Biochemist: The target is a bacterial RNA polymerase sigma-70 region 4 domain-containing protein: MSWRIETLIINRLSLKEEHDLESDDYNNLLIIEKKAKELYELRILSTLEAKILNSFSNGSTLIDISKEIPLSKETIILFFRRACEKIAFCLGGEFTDFGTVDDLVDKYSLTEEQTNNLITYMNSEYKHKLSRIKNK

The starting minibinder is: PTLKDVQKLIENLKKLKKVYDSAKYEALLYRSKKSLKEFKRVEKAFFALVGAINFFGLSNGIYTSEELKKIYFAI

Here is the predicted structure of the unmutated complex.
């Protein structure tokens, strides 16, 4: 579920102000940030999604973002959640609460480009895993 | 724990999800010390309940991991 990813991003600045991070939370945040950059480069995250995600990560409020981006607060939150869900889906395991691209498309109304790039990404990950099994 | 016990925990999670979403919205809206502290408090309670549902649901064979993921996706 994107719930954990959203939570880590929201808490990122408060964690920086406290002198101790749990090592699991810190490692998960690094993994999430690396994956977000990867998905933006693959055009699975849109420019607006990446901008909104980065803005919240850097401590901007929803009020601040709504002054810069001509979208409703509800739409900005939707884009934030959608970005976090894409990251959760691509990370898998404990981060995701659904199993198919169609589940994500239906919940968040992904664009055709985002959907195609996500399918291509997931097919590449499946082929890689299958190839490793055959070479054992 | 029985199916009824785990289903009760899931119903409690649905109720707590509303409080969690409200606290998250306030934290995103203001990012004040007070709203972030309240969000952390609610978050801990919320994920503790998720952890309990996972533990009792999976270890007793009441739900599969995929069934729980579908339930959480709908919440």
């Amino acid at each position: 579920m994107s719930w954990r990813i959203e939570t880590l991003i929201i808490n990122r600045l408060s964690l920086k102000e406290e002198h101790d991070l749990e090592s699991d939370d810190y490692n998960n945040l690094l993994i999430i940030e690396k994956k977000a950059k990867e998905l933006y480069e693959l055009r699975i995250l849109s420019t607006l999604e990446a901008k909104i995600l980065n803005s919240f990560s850097n401590g901007s409020t929803l009020i601040d973002i709504s002054k810069e981006i001509p979208l409703s607060k509800e739409t900005i939150i939707l884009f934030f959640r959608r970005a976090c869900e894409k990251i959760a889906f691509c990370l898998g395991g404990e981060f995701t609460d659904f199993g198919t691209v169609d589940d994500l498309v239906d919940k968040y109304s992904l664009t055709e480009e985002q959907t195609n790039n996500l399918i291509t990404y997931m097919n590449s990950e499946y082929k890689h895993k299958l190839s490793r099994i055959k070479n054992k | 724990p029985t199916l009824k016990d785990v289903q009760k925990l899931i119903e409690n999670l649905k109720k707590l999800k509303k409080v969690y979403d409200s606290a998250k919205y306030e934290a995103l809206l203001y990012r004040s010390k007070k709203s972030l502290k309240e969000f952390k408090r609610v978050e801990k309670a919320f994920f503790a309940l998720v952890g309990a549902i996972n533990f009792f649901g999976l270890s007793n064979g009441i739900y599969t991991s995929e069934e729980l993921k579908k339930i959480y996706f709908a919440i």

Structural biologist: All structures and binding effects here are model predictions, not experimental findings.

Biochemist: What does R31G/F73R do to the binder in round one?

Structural biologist: Loop residue R31 hydrogen-bonds to the target backbone at I10 and F56, while F73, in helix 3, touches target D97, F98, D103 and K107. Computed binding is essentially unchanged, so the parent sequence stays. G31 loses those bonds, but R73 forms a salt bridge with target D103, which may compensate.

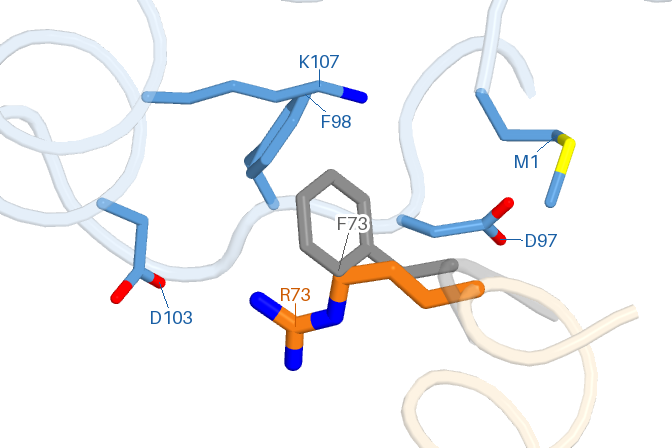
F73R beside target D97, F98, D103 and K107, with the old side chain gray, the new one orange and target residues blue. These views use one predicted model apiece and draw its polar contacts as dashes; only those that persist from model to model count as bonds in the text.

Biochemist: And K17M/L28F/K40R?

Structural biologist: In helix 1, K17 touches target W3, and L28 nestles among target I10, F56 and F80. K40, in helix 2, grazes target N11 and S14. The modelled interaction gets weaker. F28 reaches more hydrophobic residues and R40 pairs with target E18, so the contacts don't explain the decline.

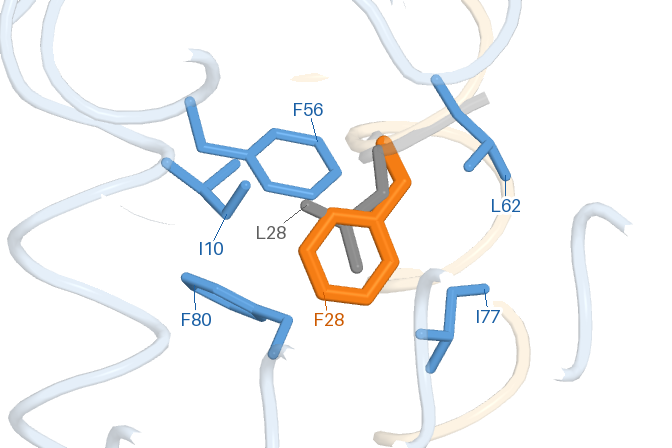
L28F among target I10, F56, L62, I77 and F80.

Biochemist: Round three brings A27H/R31G/K69E.

Structural biologist: A27 brushes target I10, R31 has its backbone bonds, and K69 skims the target loop around D97. Computed binding goes down. H27 hydrogen-bonds to target S14, but R31's bonds vanish and E69 puts negative charge beside target D97, either of which could cost something.

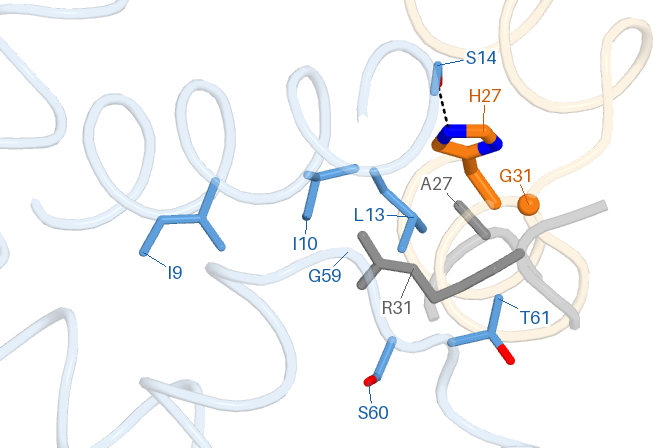
R31G/A27H near target I10, L13, S14 and T61.

Biochemist: What about L29R/Y72L?

Structural biologist: L29 lies against target L62, I63 and K73, and Y72 against target W3. This is expected to be a weaker binder. R29 keeps only I63, and L72 hardly reaches W3, so lost hydrophobic contact is a plausible cause.

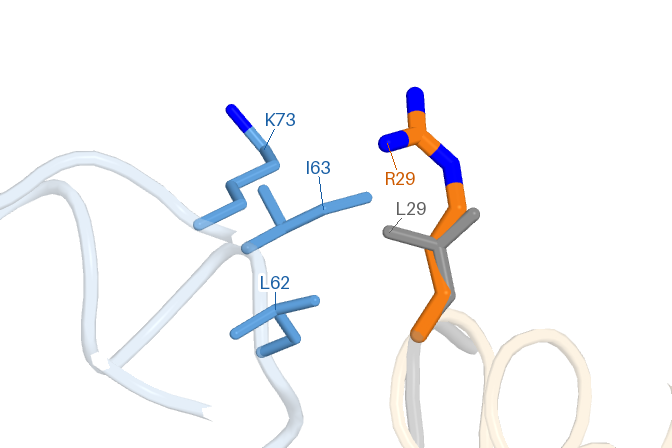
L29R beside target L62, I63 and K73.

Biochemist: Round five is F46E/K70Y.

Structural biologist: F46, in helix 2, rests against target W3, while K70 has no consistent partner. The variant scores far below the parent sequence, and the model cannot place it reliably. Swapping a ring for a charge beside tryptophan is the likelier problem, though neither mutation appears alone.

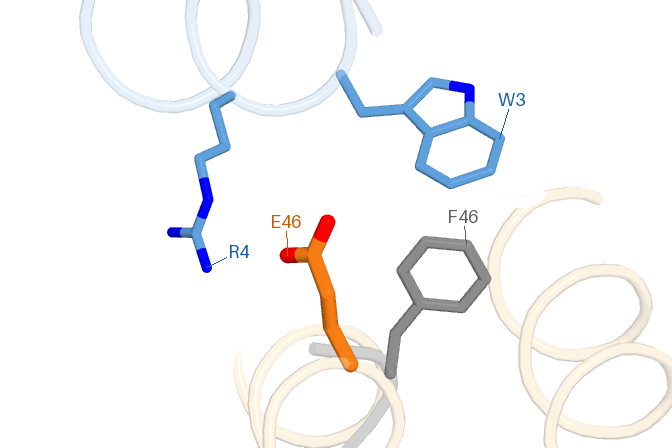
F46E near target W3 and R4, with the variant laid onto the parent sequence's pose.

Biochemist: How does A27G/R31K fare?

Structural biologist: A27 is just within reach of target I10, and R31 bonds to the target backbone at I10 and F56. The pair is predicted to weaken binding. G27 loses contact and K31 keeps only the F56 bond, but the reason is unclear, since round one tolerates losing both bonds.

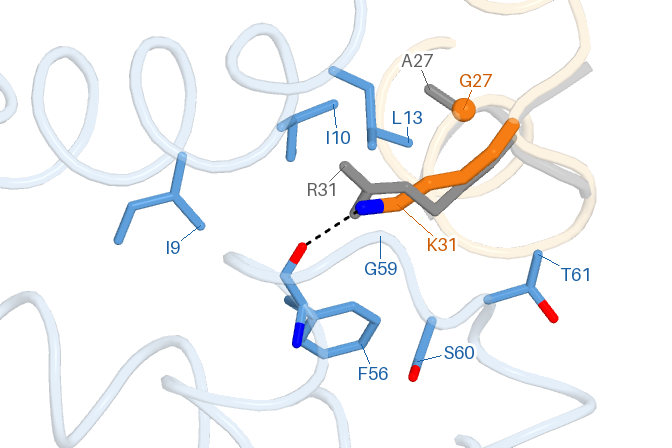
R31K/A27G near target I10, L13, F56 and T61.

Biochemist: Round seven tries K24L/F47A.

Structural biologist: K24, in helix 1, touches target I10 and pairs with target E6, but sits near positively charged target R81. F47 contacts target W3 and R4. The modelled interaction gets stronger, making this the parent sequence. L24 keeps I10 and A47 keeps W3, while binder Y20 now hydrogen-bonds to E6. Less repulsion from R81 or less crowding at W3 could be responsible.

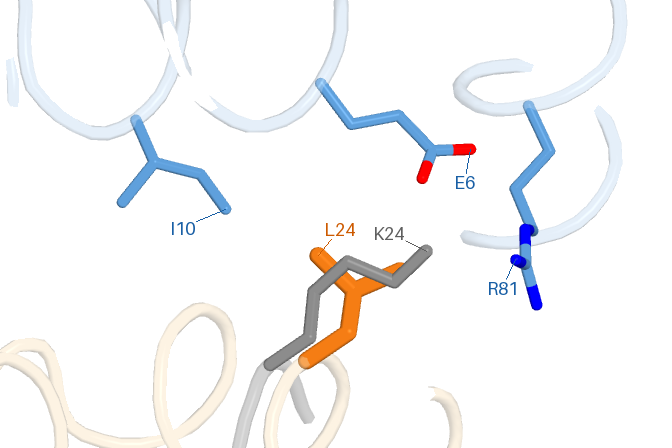
K24L beside target E6, I10 and R81.

Biochemist: What happens with E43S/F73R on that background?

Structural biologist: E43 touches target W3 and T7, and F73 lies among acidic target residues E85, D97 and D103. Computed binding goes up, and both mutations carry forward. S43 retains T7, R73 hydrogen-bonds to the backbone of D97, and binder V50 reaches W3. Removing a charge beside the tryptophan may help, but the credit can't be divided.

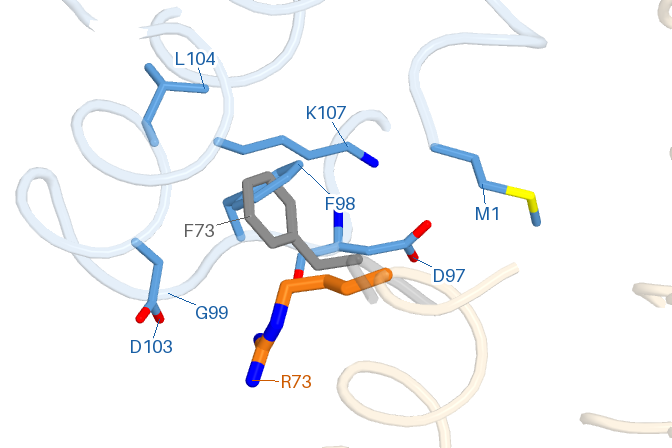
F73R near target D97, F98, D103 and K107.

Biochemist: Round nine is L29F/K40A.

Structural biologist: L29 touches target L62, I63 and K73, and K40 now has a salt bridge with target E18. Predicted binding holds level, and neither mutation is kept. F29 keeps the same partners while A40 gives up the bridge, suggesting that it contributes little.

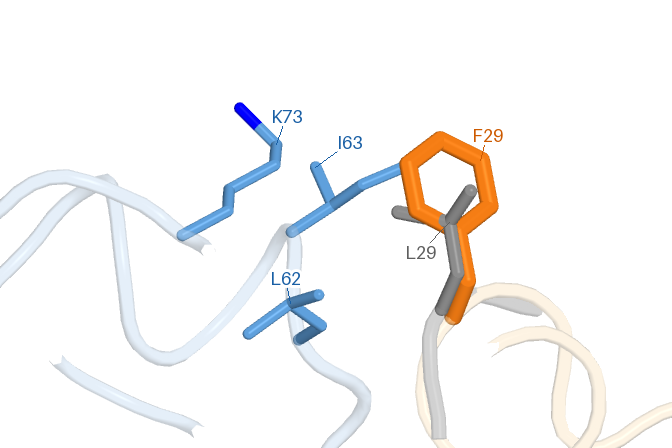
L29F beside target L62, I63 and K73.

Biochemist: And S65E/K69G/R73Y, all in helix 3?

Structural biologist: S65 has no regular partner, K69 touches target D97, and R73 meets target D97 and F98. The result is expected to be a stronger binder and becomes the parent sequence. Y73 hydrogen-bonds to target E85 and the backbone of M1 and T96, with its ring against target F89. Binder E65, N54 and L58 gather around target F98, perhaps given room by G69. Tyrosine's ring and hydroxyl seem suited to this mixed surface, though its contribution isn't isolated.

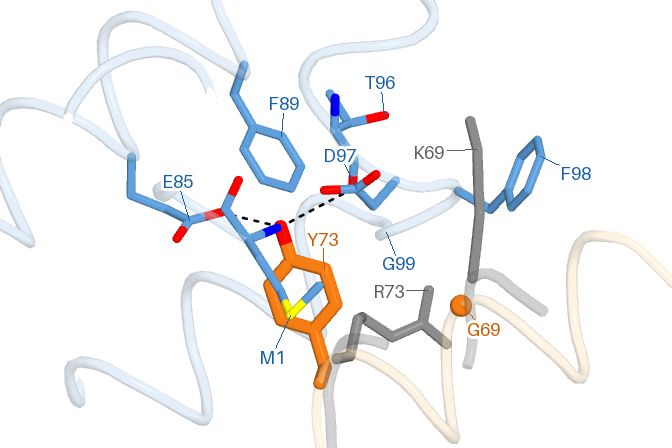
R73Y/K69G near target M1, E85, F89, T96 and F98.

Biochemist: What does Y20A/L68A do?

Structural biologist: Y20 covers target W3 and T7 and hydrogen-bonds to target E6; L68 touches target F98. Computed binding goes down sharply. The alanines still reach W3 and F98, but Y20's bond and T7 contact disappear, and binder A47 leaves W3. The larger side chains probably provide a close fit that methyl groups cannot.

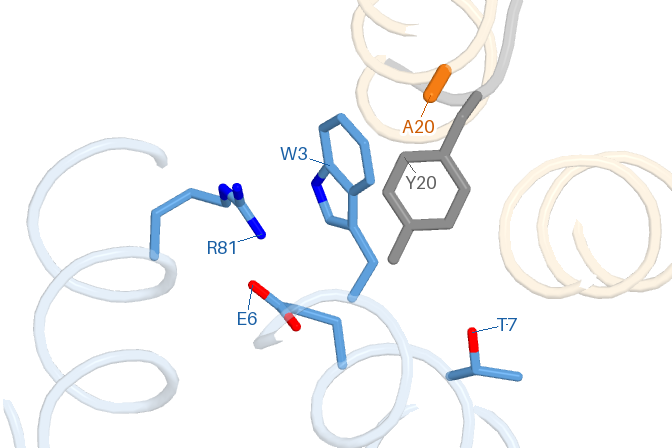
Y20A near target W3, E6, T7 and R81.

Biochemist: Round twelve makes F46I/Y72F.

Structural biologist: F46 touches target M1 and W3, and Y72 now spans target M1, D97 and F98. The modelled interaction gets much weaker. I46 keeps its partners, but F72 retains only D97, and binder N54, L58 and L68 all lose F98. The flat ring at 46 or the hydroxyl at 72 may hold this arrangement together.

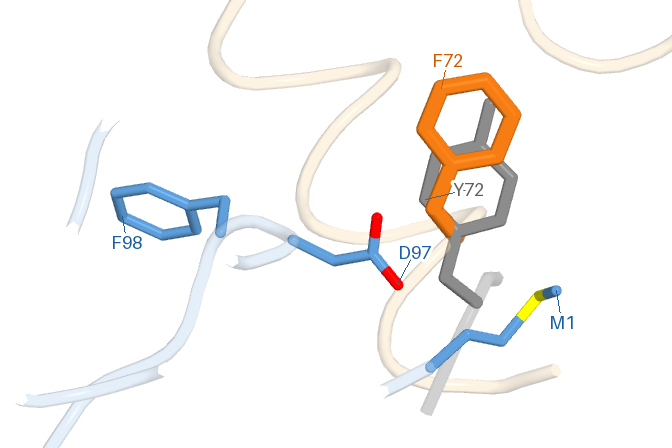
Y72F beside target M1, D97 and F98.

Biochemist: What about L29F/K70M?

Structural biologist: L29 still meets target L62, I63 and K73, while K70 now forms a salt bridge with target D103. This scores below the parent sequence. F29 preserves its contacts, but M70 loses the bridge, and binder N54 and L58 leave target F98. Since round nine tolerates L29F, albeit on another background, K70M is the likelier cause.

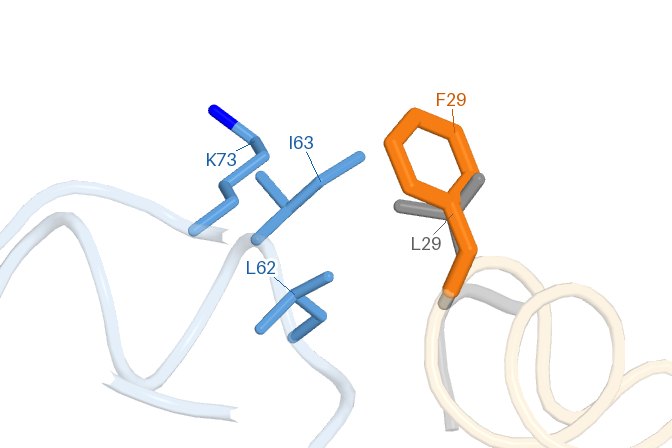
L29F against target L62, I63 and K73.

Biochemist: Round fourteen combines A27G/A47V/Y72W.

Structural biologist: A27 grazes target I10, A47 touches target W3, and Y72 contacts target M1, D97 and F98. Computed binding hardly moves, so the parent sequence stands. G27 loses contact and V47 leaves W3, but W72 reaches both M1 and W3, possibly making up the difference.

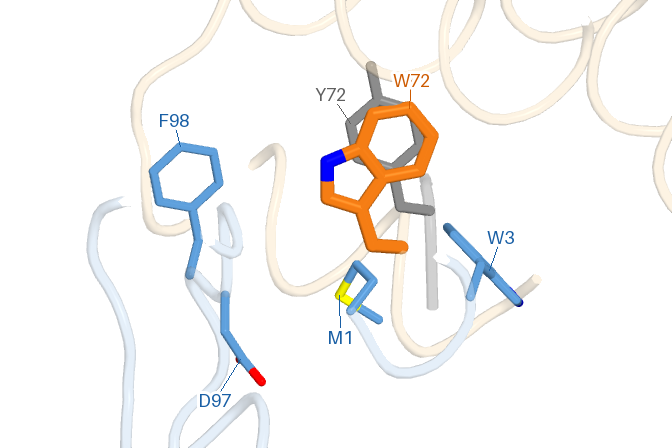
Y72W near target M1, W3, D97 and F98.

Biochemist: And A27R/L29I?

Structural biologist: A27 has its slight contact with target I10, and L29 its contacts with target L62, I63 and K73. The change is predicted to weaken binding. R27 leans on I10, but I29 loses K73 and binder L28 loses target F80. Either new shape may unsettle the hydrophobic fit of helix 1.

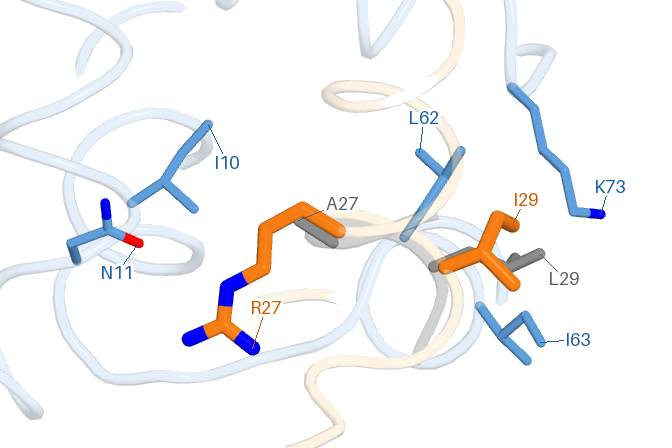
L29I/A27R near target I10, L62, I63 and K73.

Biochemist: What does L24E/A47P do?

Structural biologist: L24 lies against target E6, I10 and R81, and A47 against target W3. The modelled interaction gets weaker. E24 pairs with R81 but sits close to negatively charged E6, which loses its bond to binder Y20. Like lysine before it, glutamate apparently attracts one neighbour and repels the other. P47 still touches W3 but may strain helix 2.

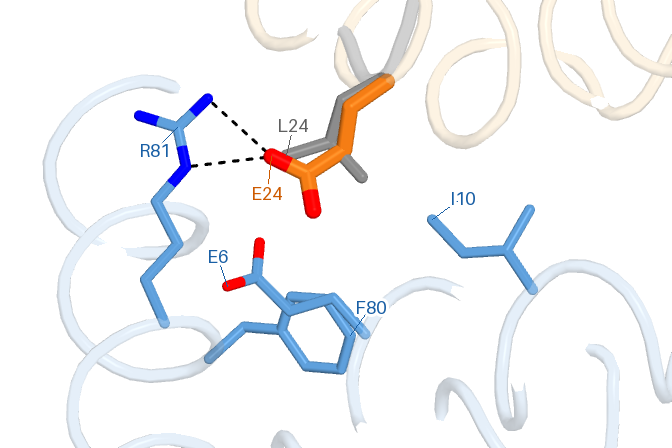
L24E among target E6, I10, F80 and R81.

Biochemist: Which design comes out best overall?

Structural biologist: The one from round ten, carrying K24L/E43S/F47A/S65E/K69G/F73Y. It scores far above the start, with a confidently predicted interface: PTLKDVQKLIENLKKLKKVYDSALYEALLYRSKKSLKEFKRVSKAFAALVGAINFFGLSNGIYTEEELGKIYYAI

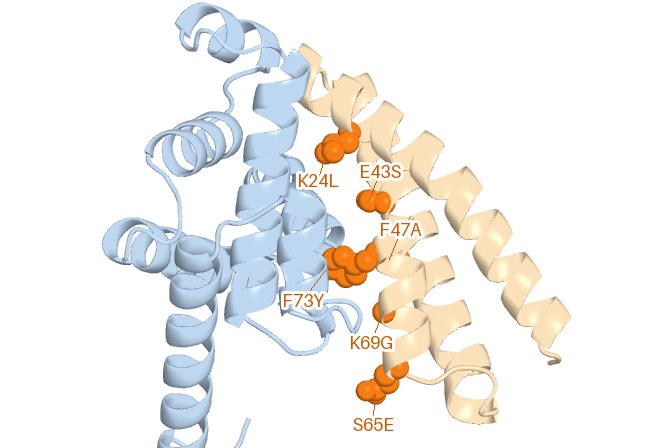
The final complex, with the target pale blue, the binder pale orange and side chains that differ from the start as orange spheres.

Biochemist: So what does this target want from a binder?

Structural biologist: The predictions favor hydrophobic cover at three places, though every inference rests on combined mutations. Around target W3, they favor aromatic binder residues Y20 and F46, with small neighbours at 43 and 47. Along target I10, F56, L62 and F80, they favor leucines at binder 24, 28 and 29, with phenylalanine tolerated at 29. Around target F98, they favor binder L68 and Y72, with G69 alongside, Y73 bonding to target E85 and K70 pairing with target D103.

They argue against either charge at binder 24, arginine or isoleucine at 29, bulky residues at 27 and proline at 47. Above all, avoid shrinking Y20 and L68 together or replacing F46, since those changes accompany the largest predicted losses.